# Mutating a nanobody against an ArnR1-like protein

The target is the ArnR1-like winged helix-turn-helix domain-containing protein from Candidatus Bathyarchaeota archaeon.

Target sequence, possibly a single domain: MLKRYIKEIYPRAYMNKVKDNPLKIKMKLENICVAHSFFILSALKLNSNPLSIPEIAREISRLTMGKITLQDQQARGPTQTLAKRGLLREIPTYYGSRKITKYVITPLGLRYLDALERFLEALKD

Starting nanobody, numbered sequentially along the chain: EVQLQASGGGLVQAGGSLRLSCAASRSLSDFYRMGWYRQAPGKQRELVASIYDGDIAIYPDSVKGRFAISRDNAENTVYLQMNSLKPEDTAVYYCNTMDEEGNNFWGQGTQVTVSS

Structure prediction before any mutation:
Amino acid sequence: MLKRYIKEIYPRAYMNKVKDNPLKIKMKLENICVAHSFFILSALKLNSNPLSIPEIAREISRLTMGKITLQDQQARGPTQTLAKRGLLREIPTYYGSRKITKYVITPLGLRYLDALERFLEALKD
Amino acid sequence: EVQLQASGGGLVQAGGSLRLSCAASRSLSDFYRMGWYRQAPGKQRELVASIYDGDIAIYPDSVKGRFAISRDNAENTVYLQMNSLKPEDTAVYYCNTMDEEGNNFWGQGTQVTVSS
């Protein structure tokens, strides 16, 4: 389901409308990248488990069949920003004294993702 | 530690309705999220409905307007009301809960078959 959505919508809508759109430029400069936010939120919506930053990056690659590949460092900032905005919830996970932060999507994050999906659908001719 | 018992599945004609129940062995107040997932043969498991604290419910477009998730805290039970069923809704339905620490718990699943 998501693969069909991303595959059919993302290349055309993203490249033809968002790339040349002043709104895309403003969103990249002021907040988080729309494309990264969409894939991070989608990965967390589709996976029932909380995910760490490396796991989010791997899930994005899996869901896009390798067409979108983020390094862990590239996923970290956008994920942390989404959490600061309440779109994700942080879940501290402990392995002995070692702490790994995992993330789960919130109801606000789900509403935001729904709005992004409708926006991307509207970019289809 | 957490046991989830799903029931209410069955065979129904297109346009019909079913109500699934998921009885939990613990208070529903222990969970951050409760939900229903489904898996058709040869497909990946997909979210059908989630319910969060404050009865905030989330649905994918494929079932929005047709399915309703609810809970009864006194009975420790989560429900999925499925209306206007389509053959595409045929799947094994699993109830799921996640606690505040991110641990997931799964029921054994119940078969829903929608005939045309």

Every structure and every change in binding described here comes from prediction, not measurement.

## Design 1

Q: What does Y32E/N104D do to affinity for the target?

A: It lowers predicted affinity sharply. In the starting binder, CDR1 Tyr32 rests against target Arg89 and Val104, while CDR3 Asn104 hydrogen-bonds to target Asn49 and the Ser48 backbone. The variant cannot be placed reliably. Removing either the ring or the amide donor could be responsible. The starting design remains the incumbent, the best so far.

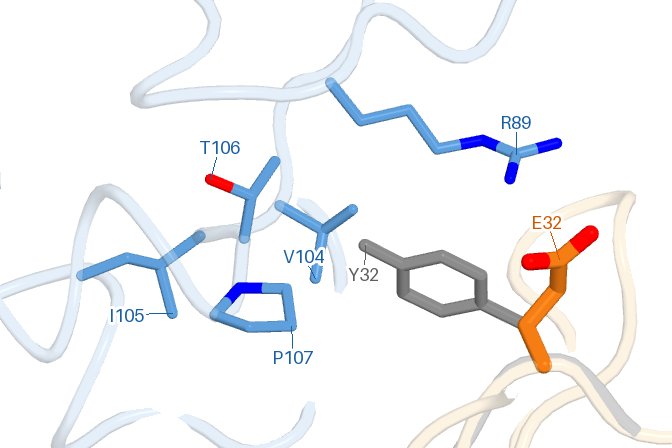
Y32E overlaid on the earlier pose, with the old side chain gray, the new one orange and target residues, including Arg89 and Val104, blue. The close-ups each come from a single predicted structure, whose polar contacts are dashed; the text goes by what most predictions agree on, which may be fewer bonds.

## Design 2

Q: What does R33L do to the interaction with the target?

A: It greatly loosens the modelled interaction and is discarded. Binder Arg33, in CDR1, hydrogen-bonds to the backbone of Ser48 in a target loop. Leucine's side chain cannot make that bond, which may be why no dependable complex emerges.

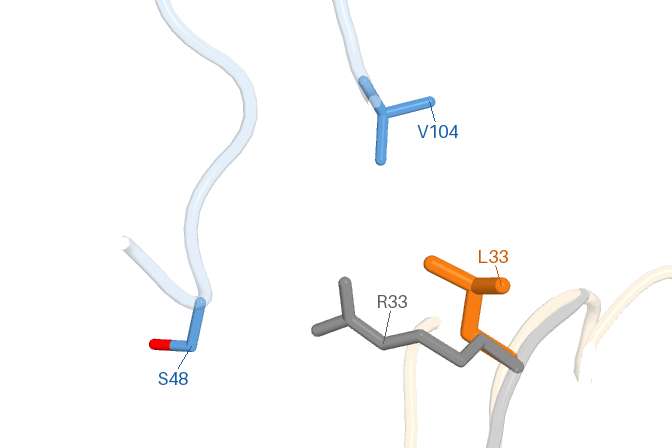
R33L overlaid on the earlier pose, with target Ser48 and Val104.

## Design 3

Q: Is the G102R variant going to bind the target worse?

A: Yes, it is predicted to bind far worse, so the incumbent stays. Binder Gly102, in CDR3, only grazes target Pro50 and Ile91. With arginine, the binding arrangement becomes uncertain. A side chain may crowd this spot, or the loop may need a backbone shape that glycine adopts more easily.

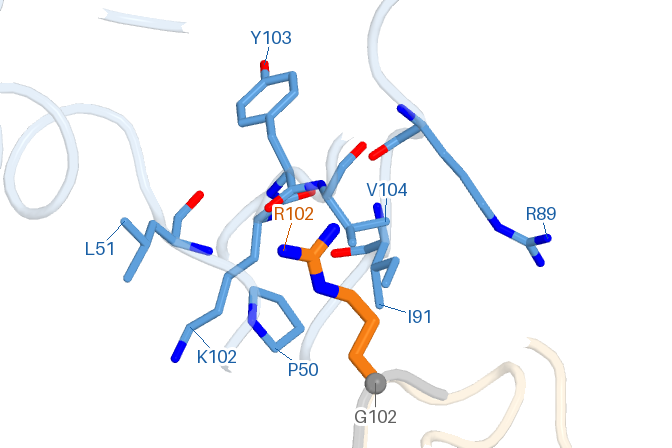
G102R overlaid on the earlier pose, with target residues including Pro50, Arg89 and Ile91.

## Design 4

Q: Should R33I be avoided?

A: Yes, computed binding drops steeply, and the binder keeps Arg33. Like leucine, isoleucine has no side-chain donor for the backbone of target Ser48, and it yields no trustworthy placement. Hydrophobic bulk seems a poor substitute for arginine's long, polar reach.

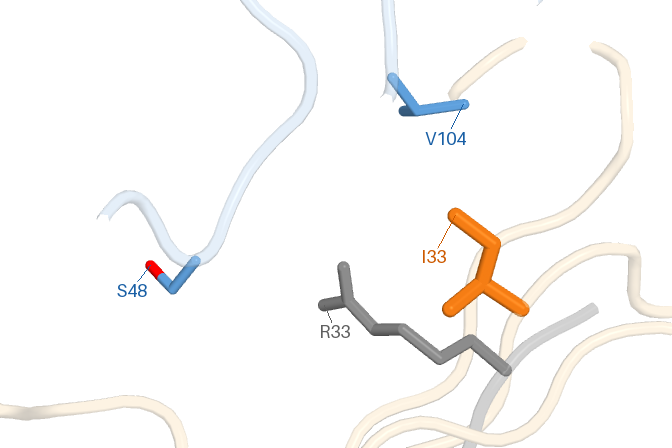
R33I with target Ser48 and Val104.

## Design 5

Q: How does Y32P affect affinity for the target?

A: It lowers predicted affinity and is not kept. Binder Tyr32 lies against the target's strand residues Arg89 and Val104, whereas proline merely brushes Arg89. Elsewhere, binder Ile58 gains contact with target Lys45, and binder Lys64 loses its salt bridge to target Asp114. The missing ring is a likely cause, though proline may also distort CDR1.

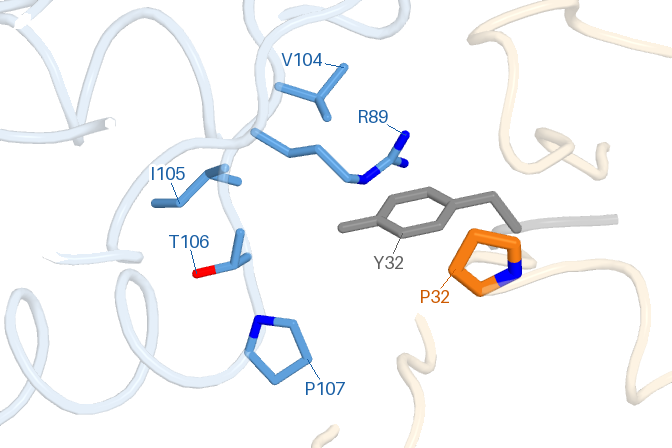
Y32P with target Arg89 and Val104 through Pro107.

## Design 6

Q: What happens to the interaction with Y32F/I58V?

A: Nothing notable; the modelled interaction holds, and the incumbent stays. Binder Phe32 still meets target Arg89 and Val104, suggesting that the ring matters more than the hydroxyl. In CDR2, valine preserves isoleucine's contact with target Leu110. The salt bridge from binder Lys64 to target Asp114 disappears again, so it looks dispensable.

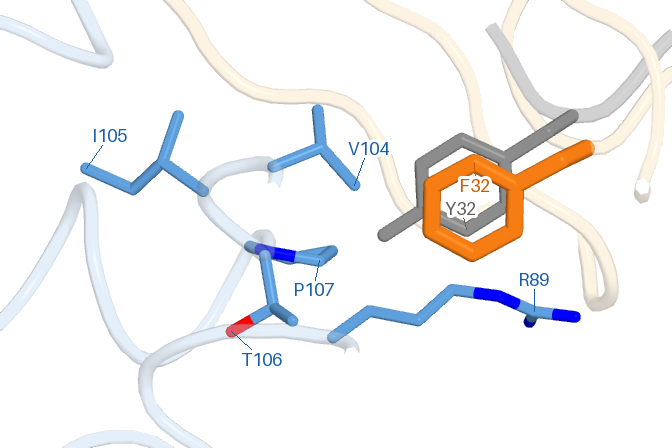
Y32F with target Arg89 and Val104 through Pro107.

## Design 7

Q: Will the Y32Q/G102N variant bind the target worse?

A: Yes, far worse in the prediction, and it is dropped. The binder loses both the ring that meets target Arg89 and Val104 and the glycine beside target Pro50 and Ile91. No reliable structure results, and the effects of the mutations cannot be separated.

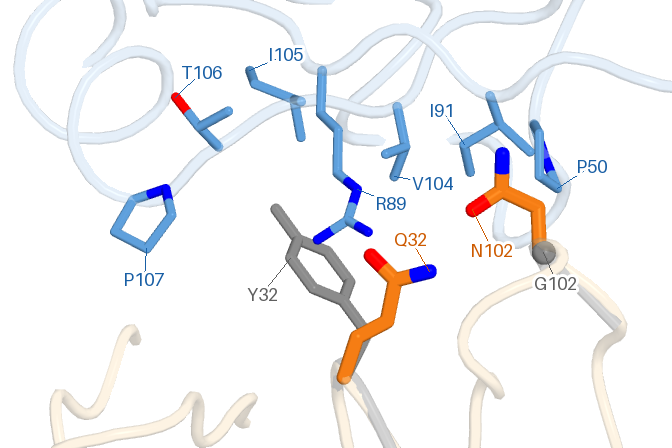
Y32Q/G102N overlaid on the earlier pose, with target residues including Pro50, Arg89, Ile91 and Val104.

## Design 8

Q: Is E101L a mutation to avoid?

A: Not necessarily; it is predicted to be neutral, though it is not adopted. Glutamate and leucine at this CDR3 position both only skim target Ile91, so neither charge nor hydrophobicity appears to contribute much.

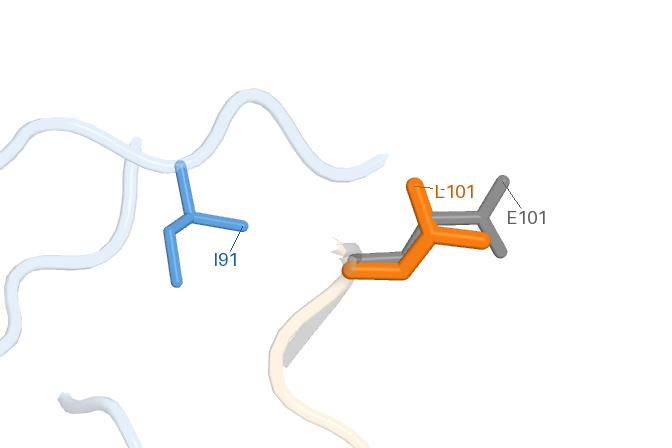
E101L with target Ile91.

## Design 9

Q: What does D53E do to affinity for the target?

A: It raises predicted affinity, and this design becomes the incumbent. Binder Asp53, in CDR2, has no consistent target contact, while the longer glutamate just reaches target Pro107. Binder Ile58 now leans on target Lys45 and binder Glu100 on target Arg89, although binder Lys64 loses its bridge to target Asp114. So faint a contact at position 53 hardly explains the gain; a small shift in how the binder sits might.

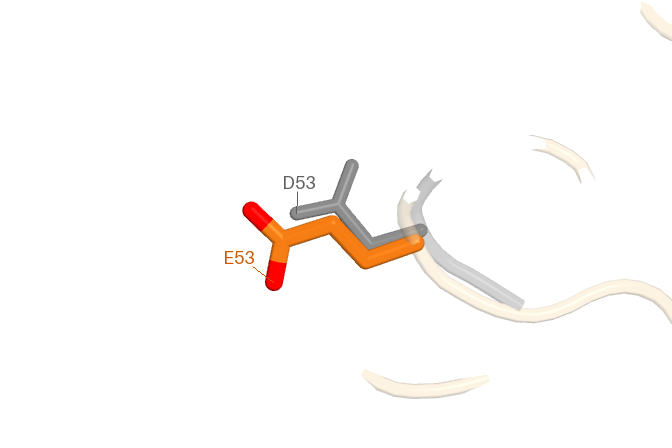
D53E with the earlier binder overlaid on the variant's pose and no target residue near enough to draw.

## Design 10

Q: How does E100W change the interaction with the target?

A: The computed interaction holds about level, and the incumbent is retained. Binder Glu100, in CDR3, engages target Arg89 through a salt bridge, a backbone hydrogen bond and packing. Tryptophan keeps only the packing. Its broad ring may compensate, and a negative charge does not seem essential here.

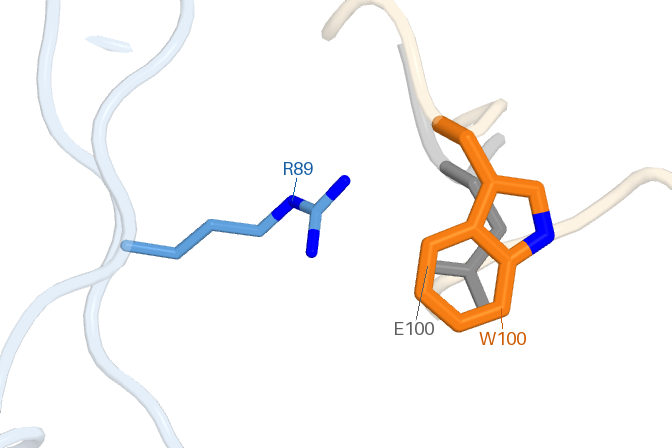
E100W with target Arg89.

## Design 11

Q: Is the Y52T/I58P variant going to bind worse?

A: Yes, it is expected to bind far worse, and neither mutation is kept. In the incumbent's CDR2, Tyr52 and Ile58 both press against Leu110 on a target helix, and Ile58 also meets target Lys45. The variant has no convincing docked arrangement. Threonine offers less surface than tyrosine, and proline constrains the backbone; either could be at fault.

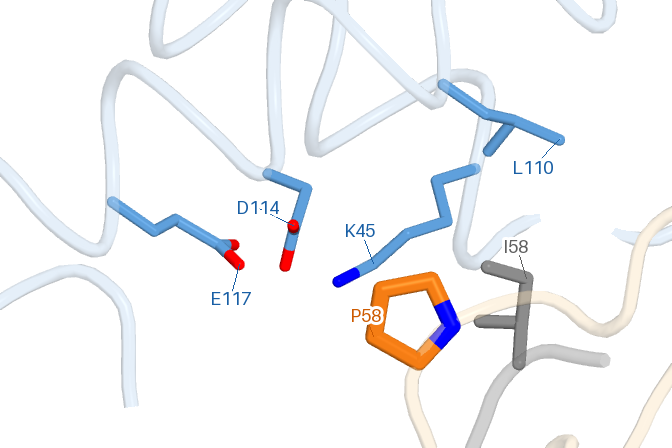
I58P overlaid on the earlier pose, with target Lys45, Leu110, Asp114 and Glu117.

## Design 12

Q: Should I56V/E100Q be avoided?

A: No, it boosts predicted binding, and both mutations join D53E in the incumbent. Binder Val56, in CDR2, maintains isoleucine's contact with target Pro107. Binder Gln100 keeps the backbone hydrogen bond to target Arg89 and trades the salt bridge and packing for a side-chain hydrogen bond. A neutral amide may be easier to withdraw from water, but neither mutation is tested alone, so neither can take the credit.

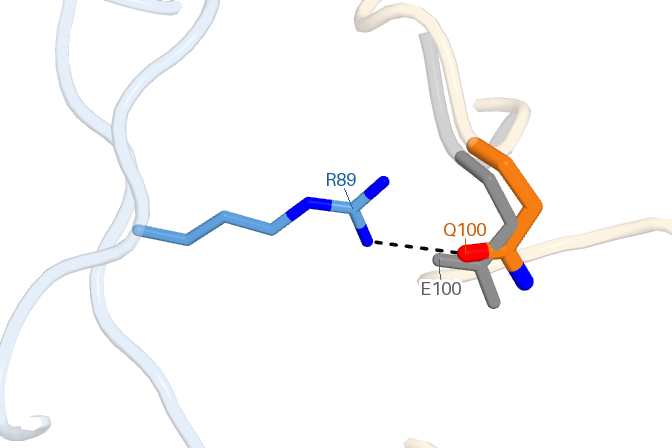
E100Q with target Arg89.

## Design 13

Q: What is the effect of G102D on affinity?

A: It lowers computed affinity drastically, so the binder keeps Gly102. Glycine's light touch on target Pro50 and Ile91 gives way to a complex too uncertain to interpret. Since arginine and aspartate each fail alone, limited space or backbone shape is a likelier explanation than the sign of the charge.

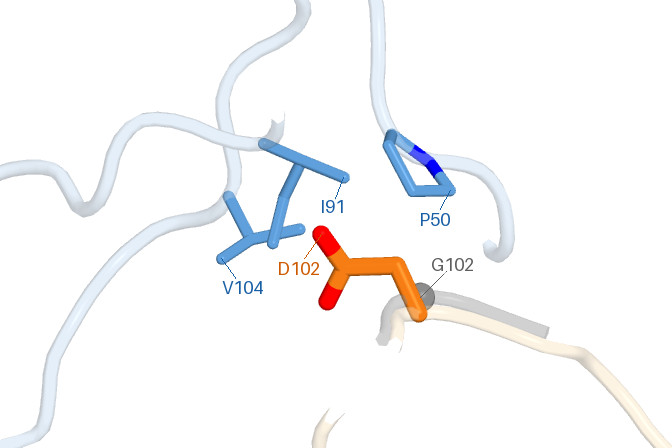
G102D overlaid on the earlier pose, with target Pro50, Ile91 and Val104.

## Design 14

Q: What does Y52F/G102R do to the interaction?

A: It severely loosens the predicted interaction, and the incumbent stands. Beforehand, binder Tyr52 sits against target Ile105 and Leu110, and binder Gly102 lies near target Pro50 and Ile91. The variant's contacts cannot be assigned reliably. G102R was already very damaging alone, so this says little about phenylalanine at position 52.

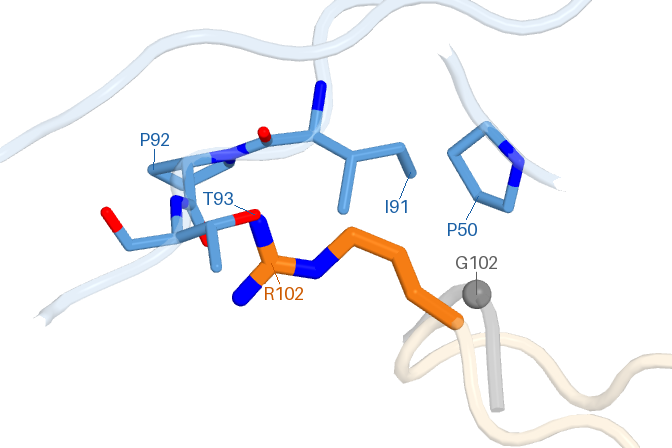
G102R overlaid on the earlier pose, with target Pro50 and Ile91 through Thr93.

## Design 15

Q: Will the I58T variant bind the target worse?

A: No, it is predicted to bind better and becomes the incumbent. Binder Thr58 retains isoleucine's packing against target Lys45 and Leu110 and adds a hydrogen bond to Lys45. With both a methyl and a hydroxyl, threonine plausibly suits this boundary between nonpolar and charged surface. Target Lys45 also gains packing from binder Leu47 and a hydrogen bond from the backbone of binder Tyr59, apparently outweighing its new proximity to the positive charge of binder Lys64.

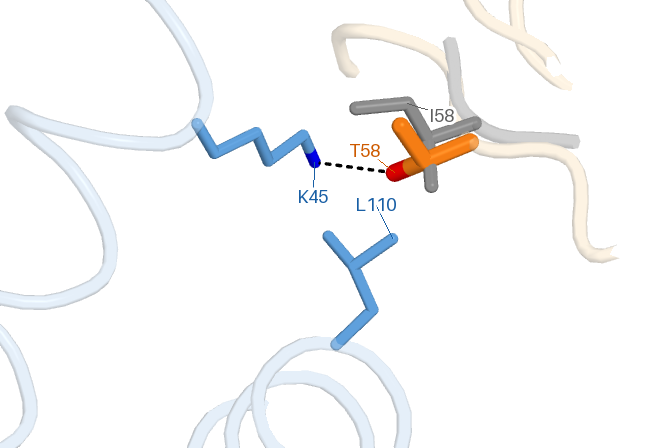
I58T with target Lys45 and Leu110.

## Design 16

Q: Is Y32N/E101D a combination to avoid?

A: Yes, modelled binding drops, and the incumbent is unchanged. Binder Tyr32 contacts target Arg89 and Val104 and by now hydrogen-bonds to the target's Ile105 backbone; asparagine scarcely reaches Arg89. Binder Gln100 also loses a hydrogen bond to that arginine. Binder Asp101 skims target Ile91 just as glutamate does, which points toward Y32N as the cause without proving it.

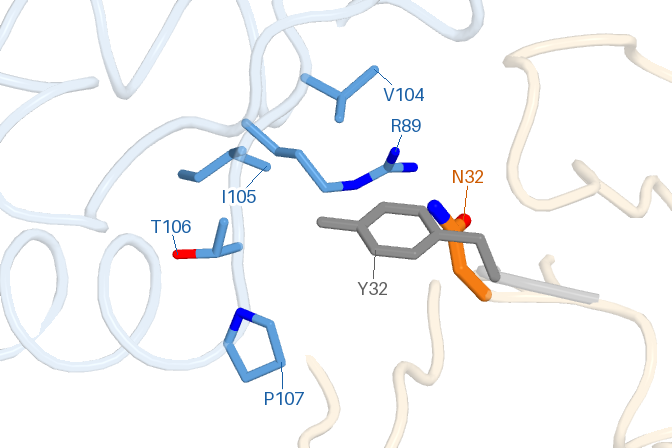
Y32N with target Arg89 and Val104 through Pro107.

## The final design

The best overall is design 15, carrying D53E/I56V/I58T/E100Q. It is predicted to bind far better than the starting nanobody, and its interface is modelled with confidence.

Final sequence: EVQLQASGGGLVQAGGSLRLSCAASRSLSDFYRMGWYRQAPGKQRELVASIYEGDVATYPDSVKGRFAISRDNAENTVYLQMNSLKPEDTAVYYCNTMDQEGNNFWGQGTQVTVSS

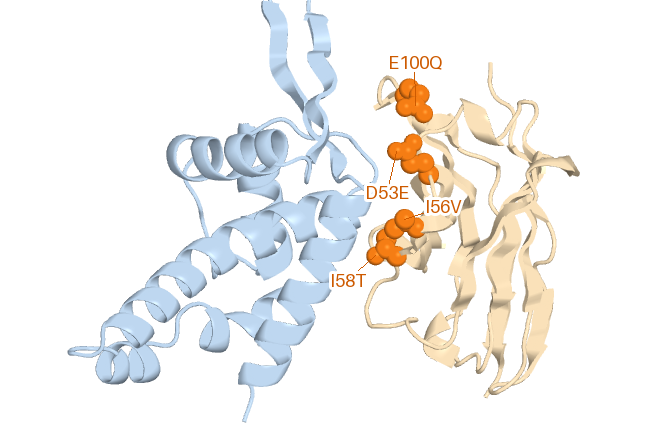
The whole final complex, with the target pale blue, the binder pale orange and side chains that differ from the start as orange spheres.

## What this target wants from a binder

The predictions favor an aromatic ring at binder position 32, against target Arg89 and Val104, along with arginine at 33 for the target's Ser48 backbone and glycine at 102. At binder position 58 they favor threonine, which both packs and hydrogen-bonds at target Lys45. Glutamate beats aspartate at 53, for uncertain reasons. Binder Val56 and Gln100 are favored as a pair, offering a small hydrophobic group to target Pro107 and a neutral hydrogen-bond partner to target Arg89.

Other contacts in the final model are never tested individually. Binder Tyr52 covers target Ile105 and Leu110, and binder Tyr37, Met98, Asn104 and Trp106 gather around the target loop from Ser48 to Pro50. From the binder's framework, Gln44, Asp61 and Lys64 make polar contacts with target Arg62, Arg4 and Glu117, respectively.

The predictions tolerate leucine at binder position 101 and tryptophan at 100. They argue against replacing the binder's Gly102, putting an aliphatic residue at 33 or giving up the ring at 32, and against the combinations Y52T/I58P and Y32E/N104D.